The target is the bacterial molybdopterin synthase sulfur carrier subunit.

Target sequence: MNRTKILFFATLRHQAGVRSTEMDLPEGTTVHQLKQLLIERFPGLDWQVMDHCLASVNQEYCDDETPIPTGAEVAFFPPVSGGSPTIL

Starting antibody Fv, with heavy (HC) and light (LC) chains each numbered sequentially: VH: QVQLVQSGAEVRKPGASVKVSCKASGDGSGAYIDSWVRQAPGQGLEWMGGILLGADFTNYAQAFQGRVTITANESTSTAYMELSSLRSEDTAIYYCARSNLQYRASDYWGAGTLVTVSS VL: DIQMTQSPSTLSASIGDRVTITCRASEGVSDSLAWYQQKPGKAPKLLIYKASTLESGAPSRFSGSGSGTDFTLTISSLQPDDFATYYCQQGKSINETFGGGTKLEIK

A model of the two together, with the target as the first chain:
Amino acid sequence: MNRTKILFFATLRHQAGVRSTEMDLPEGTTVHQLKQLLIERFPGLDWQVMDHCLASVNQEYCDDETPIPTGAEVAFFPPVSGGSPTIL
Amino acid sequence: QVQLVQSGAEVRKPGASVKVSCKASGDGSGAYIDSWVRQAPGQGLEWMGGILLGADFTNYAQAFQGRVTITANESTSTAYMELSSLRSEDTAIYYCARSNLQYRASDYWGAGTLVTVSS
Amino acid sequence: DIQMTQSPSTLSASIGDRVTITCRASEGVSDSLAWYQQKPGKAPKLLIYKASTLESGAPSRFSGSGSGTDFTLTISSLQPDDFATYYCQQGKSINETFGGGTKLEIK
Repeated sequence: MNRTKILFFATLRHQAGVRSTEMDLPEGTTVHQLKQLLIERFPGLDWQVMDHCLASVNQEYCDDETPIPTGAEVAFFPPVSGGSPTIL
Repeated sequence: QVQLVQSGAEVRKPGASVKVSCKASGDGSGAYIDSWVRQAPGQGLEWMGGILLGADFTNYAQAFQGRVTITANESTSTAYMELSSLRSEDTAIYYCARSNLQYRASDYWGAGTLVTVSS
Repeated sequence: DIQMTQSPSTLSASIGDRVTITCRASEGVSDSLAWYQQKPGKAPKLLIYKASTLESGAPSRFSGSGSGTDFTLTISSLQPDDFATYYCQQGKSINETFGGGTKLEIK
């Protein structure tokens, strides 16, 4: 088991209801698999949000296929609109 | 689209602190990092740190850890950078920029704020 | 922090020349690399992001290439407006470090 620290940022904190959590993950768990576990644990998160959010592992941005190393810190950021002039 | 308007030039003595503001207007949605970058006279760009919208996440370059504090007020669309224990080598132009998380690049920049540290 | 090394630090060239500037990262940054142009007294301006994507409004004579650790900015035919300082920046790490810059001067 791999004790992993998970951080939520911006609107994801509100949706998750916490700033951070810790989870014991099976060795070789990917970011994709972690997103699936987080949806089950935090009812305010859903797949539409998590599928499009940005992730980092140990302060480096990564894709969903990235394996989570032992003792890692994983952070999640909400989806990016790419500088659109959209009103909030 | 987004304009970043920075506060005016500052003069400080060594040992003091300075706080520079960066107000965004014209709106961009999504997640941005309000980044701070400085440039000493005749020198290159030096990333200092950044804050994700909503003041939830800050990160600082190692060289500035312990001296820089970056904050934001989402209701006024304003970010702040405070640099303490100023030295003469802190004389520089301080830029705010928005780092676009999708592009992984800063597509909007303020005009810069000159901070002069002199006896 | 990921260290970014630009070369050359200064480059002299003539109008019409093909110019190449390089940037090397201390560890892999995949395609998370941007190039900026800065003129004296002005803020930097984004030219290229994701290593090779030209920013809207940037002249087509600019191109970027590379991935991982080695990146190149090319100006195919140098124009008077291109005399400036150029910076690379990695965006792989949350600590978004810059290269030392390349000053492009008229010969």

All structures and effects reported here are computed predictions, not measurements.

## Variant 1

If we introduce L to Y at HC position 101 and K to M at LC position 92, the prediction is looser binding. These changes put an aromatic ring in CDR-H3 and remove a positive charge from CDR-L3. Neither design is placed reliably on the target, so contacts offer no explanation. The starting design remains the current lead.

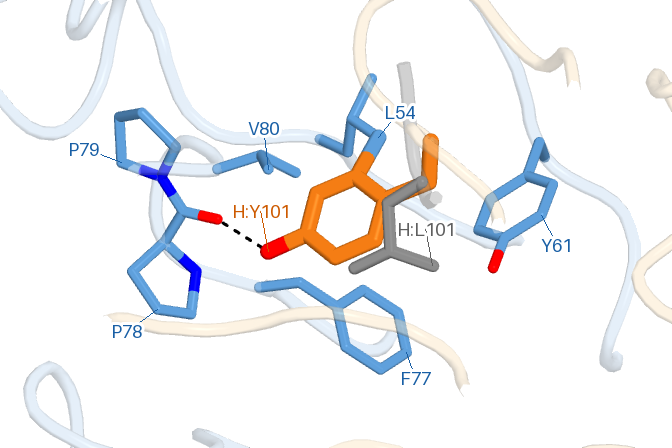
L to Y at HC position 101, with the old side chain in gray, the new one in orange, and target residues including L54, Y61 and F77 in blue. These views use one predicted model apiece and draw its polar contacts as dashes; the text goes by what most predictions agree on, which may be fewer bonds.

## Variant 2

It would seem that D to G at HC position 56 and Q to I at HC position 102 leave predicted affinity lower. CDR-H2 loses a carboxylate, and CDR-H3 trades an amide for a hydrophobic side chain. The binding mode is still uncertain, leaving the cause open, and both changes are dropped.

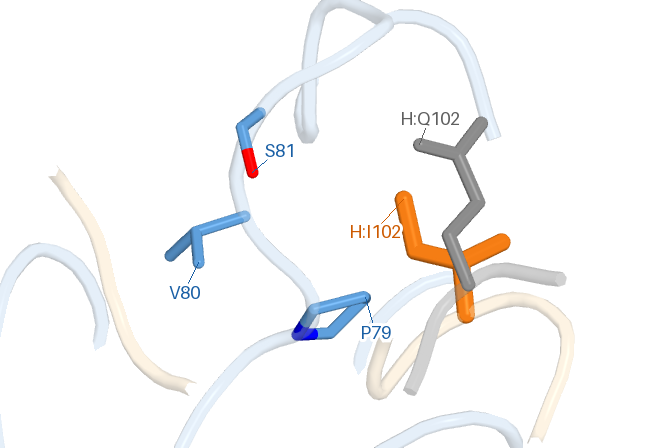
Q to I at HC position 102 near target P79, V80 and S81, with the old binder overlaid on the new pose.

## Variant 3

Carrying F to Y at HC position 57 and I to F at LC position 94, the antibody is predicted to be a stronger binder than the current lead. A defined pose now appears. In CDR-H2, HC Y57 lies against target L7, F9, Q59 and E73 and hydrogen-bonds to E73, plausibly through its added hydroxyl. In CDR-L3, LC F94 rests on target S56, Q59, Y61 and F77, with a main-chain hydrogen bond to the backbone of Q59. Either change could account for the gain, and both are kept.

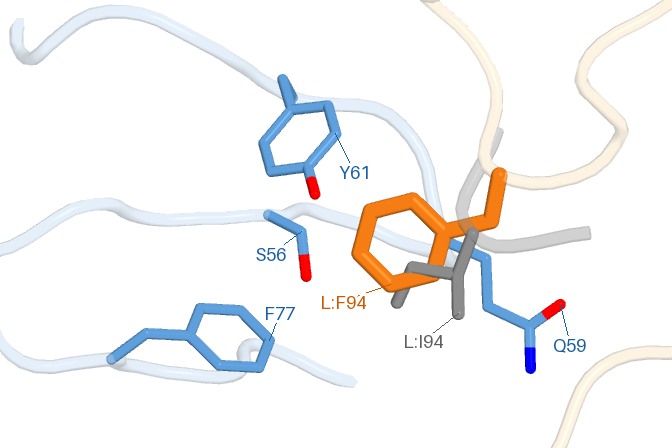
I to F at LC position 94, beside target S56, Q59, Y61 and F77.

## Variant 4

D to N at HC position 27, with F to I at LC position 94, is expected to weaken binding. The pose becomes uncertain again. HC D27 in CDR-H1 has no consistent target contact, so losing the LC ring beside target Y61 and F77 is the likelier cause. The current lead stands.

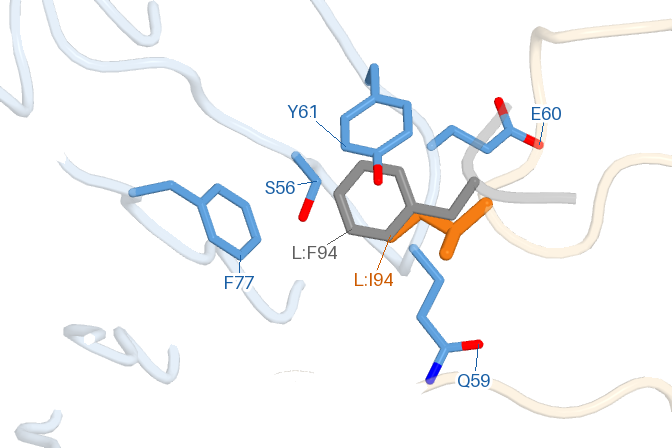
F to I at LC position 94, with target S56, Q59, Y61 and F77.

## Variant 5

Model output for G to L at HC position 28 and L to M at HC position 52 shows essentially unaltered binding. Neither residue at HC position 28, in CDR-H1, engages the target consistently. In CDR-H2, methionine keeps the leucine's contact with target F77 but loses that with F9, apparently at little net cost. Neither change is adopted.

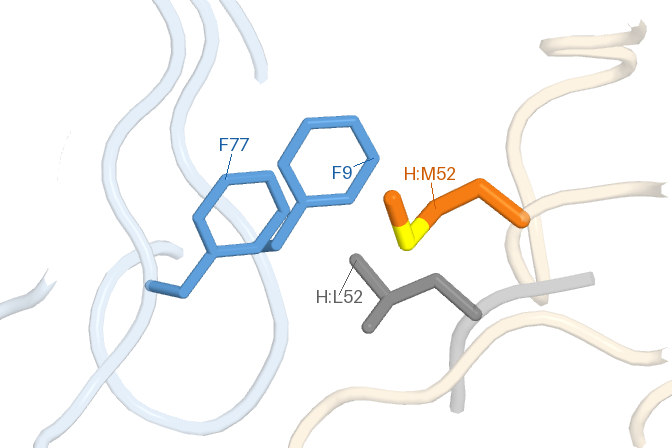
L to M at HC position 52, beside target F9 and F77.

## Variant 6

If we introduce G to D at HC position 30 and L to F at HC position 52, we see tighter predicted binding. HC D30 grazes target S81, whereas the glycine has no lasting contact. HC F52 meets target F77 but gives up F9. The pose shifts, and HC Y57 gains a hydrogen bond to target Q59. Ring-to-ring contact may seat CDR-H2 better, although the effects of the two changes cannot be separated. This variant becomes the current lead.

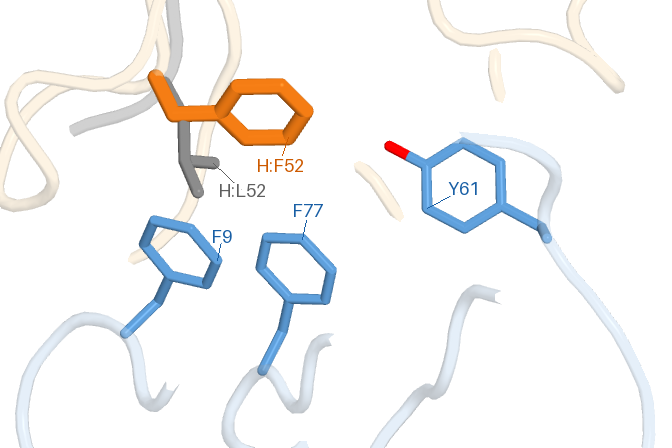
L to F at HC position 52, with target F9, Y61 and F77.

## Variant 7

It would seem that N to L at HC position 100 and F to N at LC position 94 leave modelled affinity far lower. No reliable pose remains. In the current lead, HC N100 of CDR-H3 only brushes target V80, while LC F94 covers a partly aromatic patch that a small polar amide probably suits poorly. Both changes are discarded.

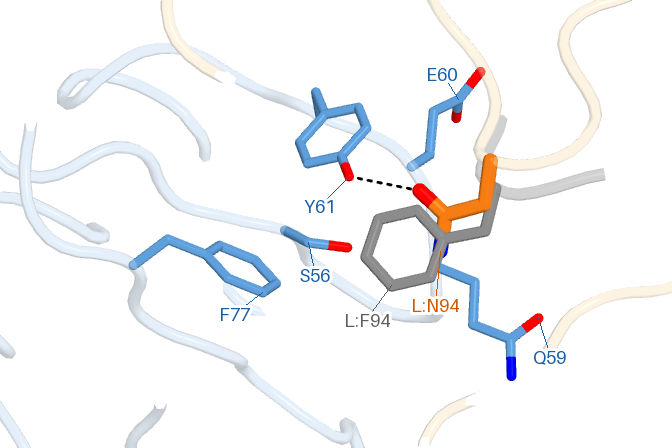
F to N at LC position 94, beside target S56, Q59, Y61 and F77.

## Variant 8

Carrying A to S at HC position 55 and F to V at LC position 94, the antibody is predicted to bind much more weakly, and its placement becomes uncertain. Serine adds polarity where HC A55 meets target F9, and valine may be too short to cover target Y61 and F77. The current lead is retained.

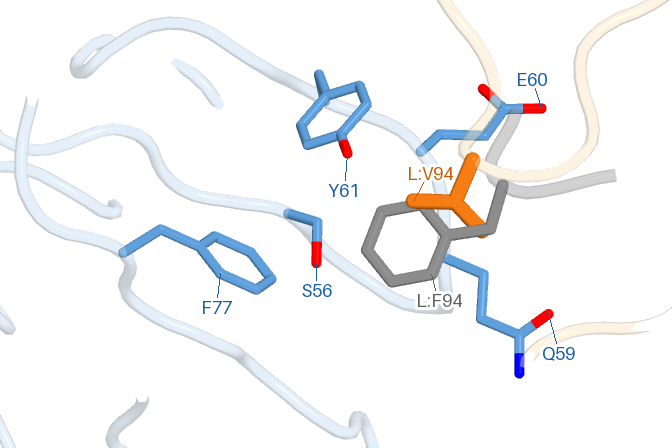
F to V at LC position 94, beside target S56, Q59, Y61 and F77.

## Variant 9

F to M at HC position 52, with F to I at LC position 94, is expected to weaken binding. HC M52 still contacts target F77. LC I94 keeps the backbone hydrogen bond and the contacts with target Q59 and Y61, but no longer reaches S56 or F77. HC Y57 also loses its hydrogen bond to target Q59. Reduced coverage of this patch may explain the decline, and the variant is set aside.

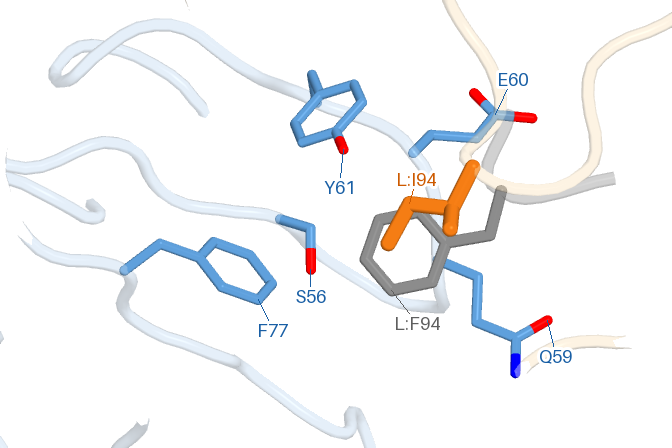
F to I at LC position 94, among target S56, Q59, Y61 and F77.

## Variant 10

Model output for Y to N at HC position 57 and N to Q at HC position 59 shows severely impaired binding. HC N57 retains target F9 but loses L7 and the hydrogen bonds to Q59 and E73, probably because it lacks the tyrosine's reach. At HC position 59, also in CDR-H2, a hydrogen bond to target Q59 gives way to a marginal contact. Neither change is kept.

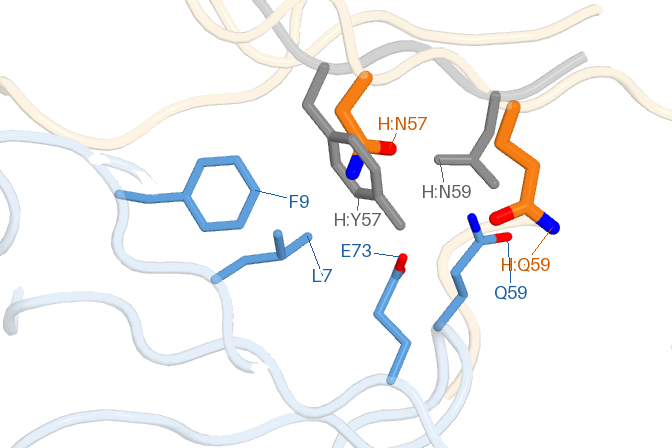
Y to N at HC position 57 and N to Q at HC position 59, with target L7, F9, Q59 and E73.

## Variant 11

If we introduce Q to I at HC position 102 and F to V at LC position 94, the prediction is far looser binding. The changes replace a glutamine lying against target V80 and the ring covering target S56, Q59, Y61 and F77. As in variant 8, the pose is unresolved, which casts suspicion on the shared valine. The current lead stands.

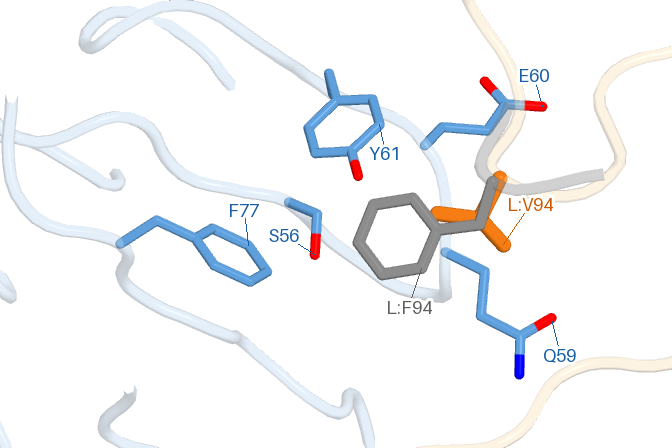
F to V at LC position 94, with target S56, Q59, Y61 and F77.

## Variant 12

It would seem that G to D at HC position 54 and G to Q at LC position 91 leave computed affinity higher. The backbone hydrogen bond from HC G54 to target R13 gives way to a slight contact, while LC position 91 skims target Y61 both before and after. An acidic residue near arginine may be favorable, but the contacts do not explain the gain. Both changes are carried forward.

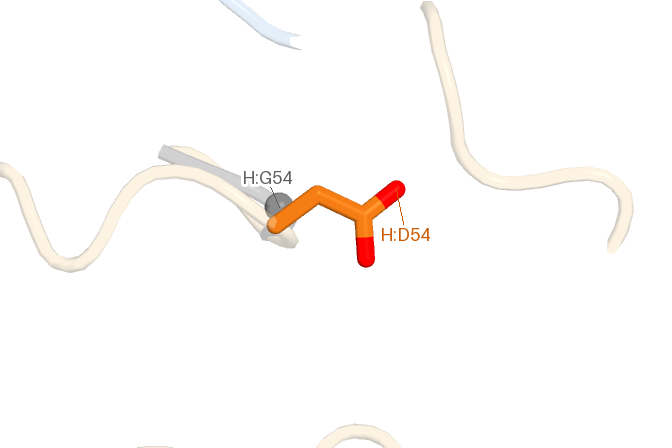
G to D at HC position 54, with no target residue close enough to be drawn.

## Variant 13

Carrying I to F at HC position 33 and R to W at HC position 104, the antibody is predicted to be a much weaker binder. HC position 33, in CDR-H1, loses its faint contact with target Y61. In CDR-H3, HC W104 meets target Y61 as the arginine does, but HC L101 loses contact with that ring, suggesting that the added bulk disturbs the local fit. HC Y57 gains packing against target E73. The variant is dropped.

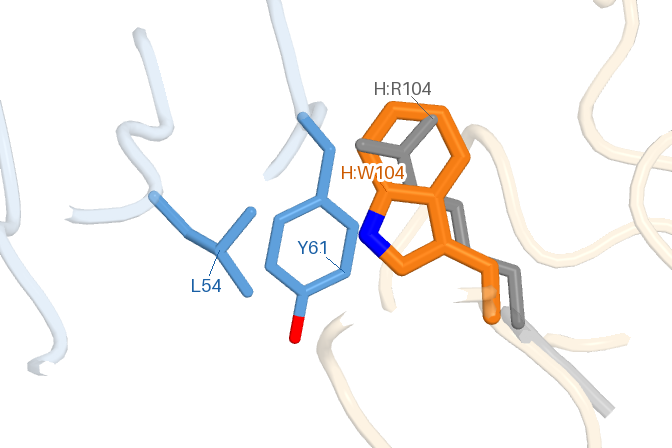
R to W at HC position 104, beside target L54 and Y61.

## Variant 14

A to E at HC position 55, with F to I at LC position 94, is expected to weaken binding greatly. HC E55 stays on target F9 and trades the alanine's backbone hydrogen bonds to target R13 and R19 for a salt bridge with R13 and a hydrogen bond to the A10 backbone. LC I94 again misses target S56 and F77. The pose moves, and HC Y57 loses its hydrogen bonds to target Q59 and E73. These losses appear to outweigh the new polar contacts, and neither change is adopted.

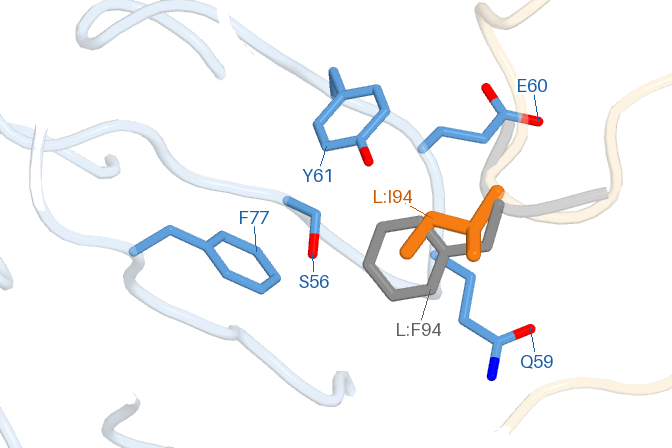
F to I at LC position 94, near target S56, Q59, Y61 and F77.

## Variant 15

Model output for D to E at HC position 54 and Y to N at HC position 57 shows strongly impaired binding. HC E54 gains contact with target A10 and a backbone hydrogen bond to R13. HC N57, however, keeps only target F9, losing L7, Q59 and E73. The parallel with variant 10 points to the missing tyrosine, and the current lead is unchanged.

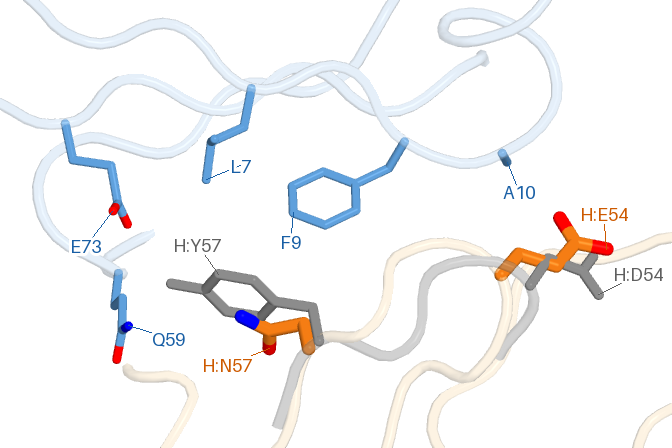
Y to N at HC position 57 and D to E at HC position 54, with target L7, F9, A10, Q59 and E73.

## Variant 16

If we introduce A to G at HC position 31 and N to Y at HC position 59, we see tighter modelled binding. HC G31 in CDR-H1 gives up a marginal contact with target V80. HC Y59 lies against target Q59 in place of the asparagine's hydrogen bond, and HC Y57 also stops hydrogen-bonding to that residue. Covering this glutamine with a ring may be worth more than those bonds, although the tyrosine is not tested alone. This variant becomes the current lead.

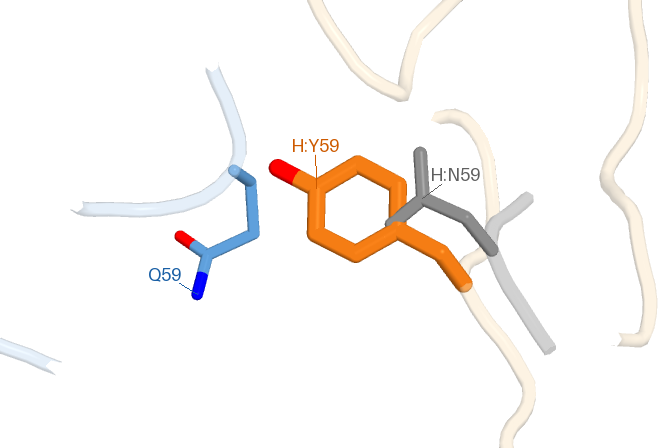
N to Y at HC position 59, beside target Q59.

## Variant 17

It would seem that L to F at HC position 101 and F to N at LC position 94 leave predicted affinity far lower. The antibody can no longer be placed reliably. HC L101 sits against target Y61 and F77, where a ring might crowd the fit, but LC N94 also accompanies the large loss in variant 7 and may be cause enough. Both changes are discarded.

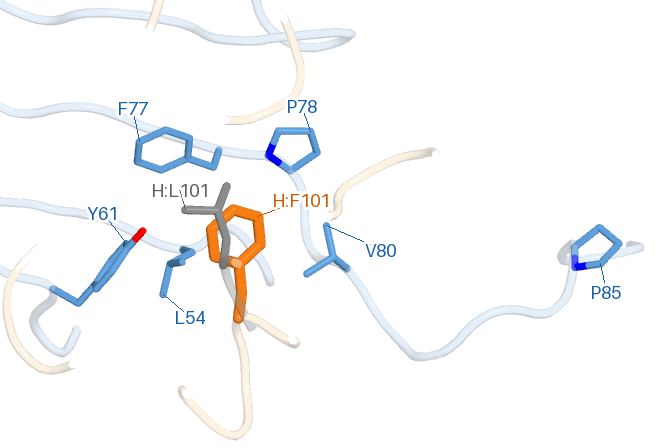
L to F at HC position 101, with target residues including L54, Y61 and F77.

## Variant 18

Carrying G to N at HC position 31 and F to M at LC position 94, the antibody is predicted to bind far more weakly than the current lead. HC N31 gains hydrogen bonds to the backbone of target P78 and P79 and contacts P78 and V80. LC M94 keeps target Q59, Y61 and the backbone bond, exchanging S56 for F77. HC Y57 regains its bond to target Q59, while HC D54 loses its packing against target A10. These contacts do not explain so large a loss, though flexible methionine may substitute poorly for a rigid ring. The variant is not kept.

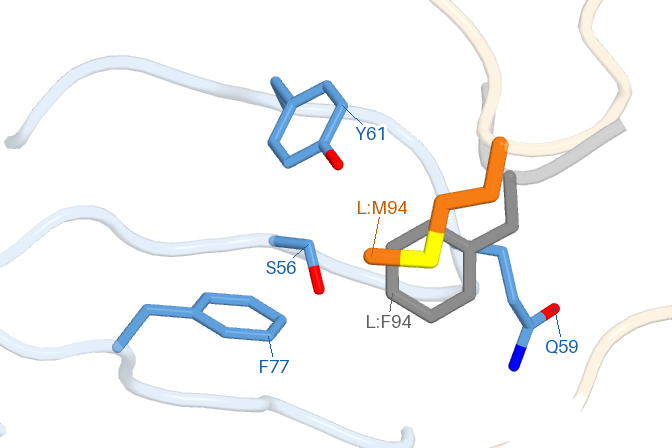
F to M at LC position 94, beside target S56, Q59, Y61 and F77.

## Final design

Variant 16 is the best design overall, with a confidently modelled interface and far better predicted binding than the start. It carries HC D30, G31, F52, D54, Y57 and Y59, together with LC Q91 and F94.

Final sequence: VH: QVQLVQSGAEVRKPGASVKVSCKASGDGSDGYIDSWVRQAPGQGLEWMGGIFLDADYTYYAQAFQGRVTITANESTSTAYMELSSLRSEDTAIYYCARSNLQYRASDYWGAGTLVTVSS VL: DIQMTQSPSTLSASIGDRVTITCRASEGVSDSLAWYQQKPGKAPKLLIYKASTLESGAPSRFSGSGSGTDFTLTISSLQPDDFATYYCQQQKSFNETFGGGTKLEIK

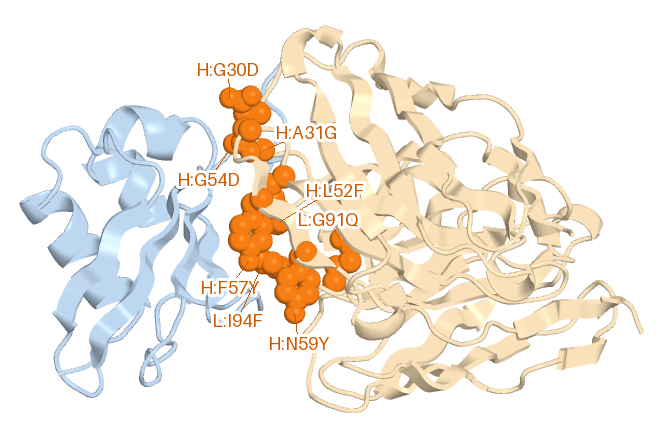
The whole final complex, with the target in pale blue, the binder in pale orange and side chains that differ from the start as orange spheres.

## What the target favors

The predictions favor aromatic and hydrophobic side chains over target L7, F9, Q59, Y61 and F77, supported by hydrogen bonds. The clearest preferences are phenylalanine at LC position 94, covering target S56, Q59 and Y61, and tyrosine at HC position 57, spanning target L7 and F9 while bonding to E73. Because every variant pairs two changes, these single-position preferences remain inferences.

The favored design also has rings at HC position 52, against target F9 and F77, and HC position 59, against target Q59. The small HC A55 fits against target F9, HC D54 bonds to the backbone of target A10, and HC L101 and R104 contact target Y61. LC K92 and F94 pair their backbones with those of target Y61 and Q59, respectively. LC E27 lies near the like-charged target E60, a possible liability that remains untested.

The predictions argue against replacing LC F94 with I, V, M or N, shortening HC Y57 to asparagine, and adding bulky rings at HC positions 33 and 104 together. Extra hydrogen bonds or a salt bridge elsewhere do not rescue predicted binding in variants that give up either LC F94 or HC Y57.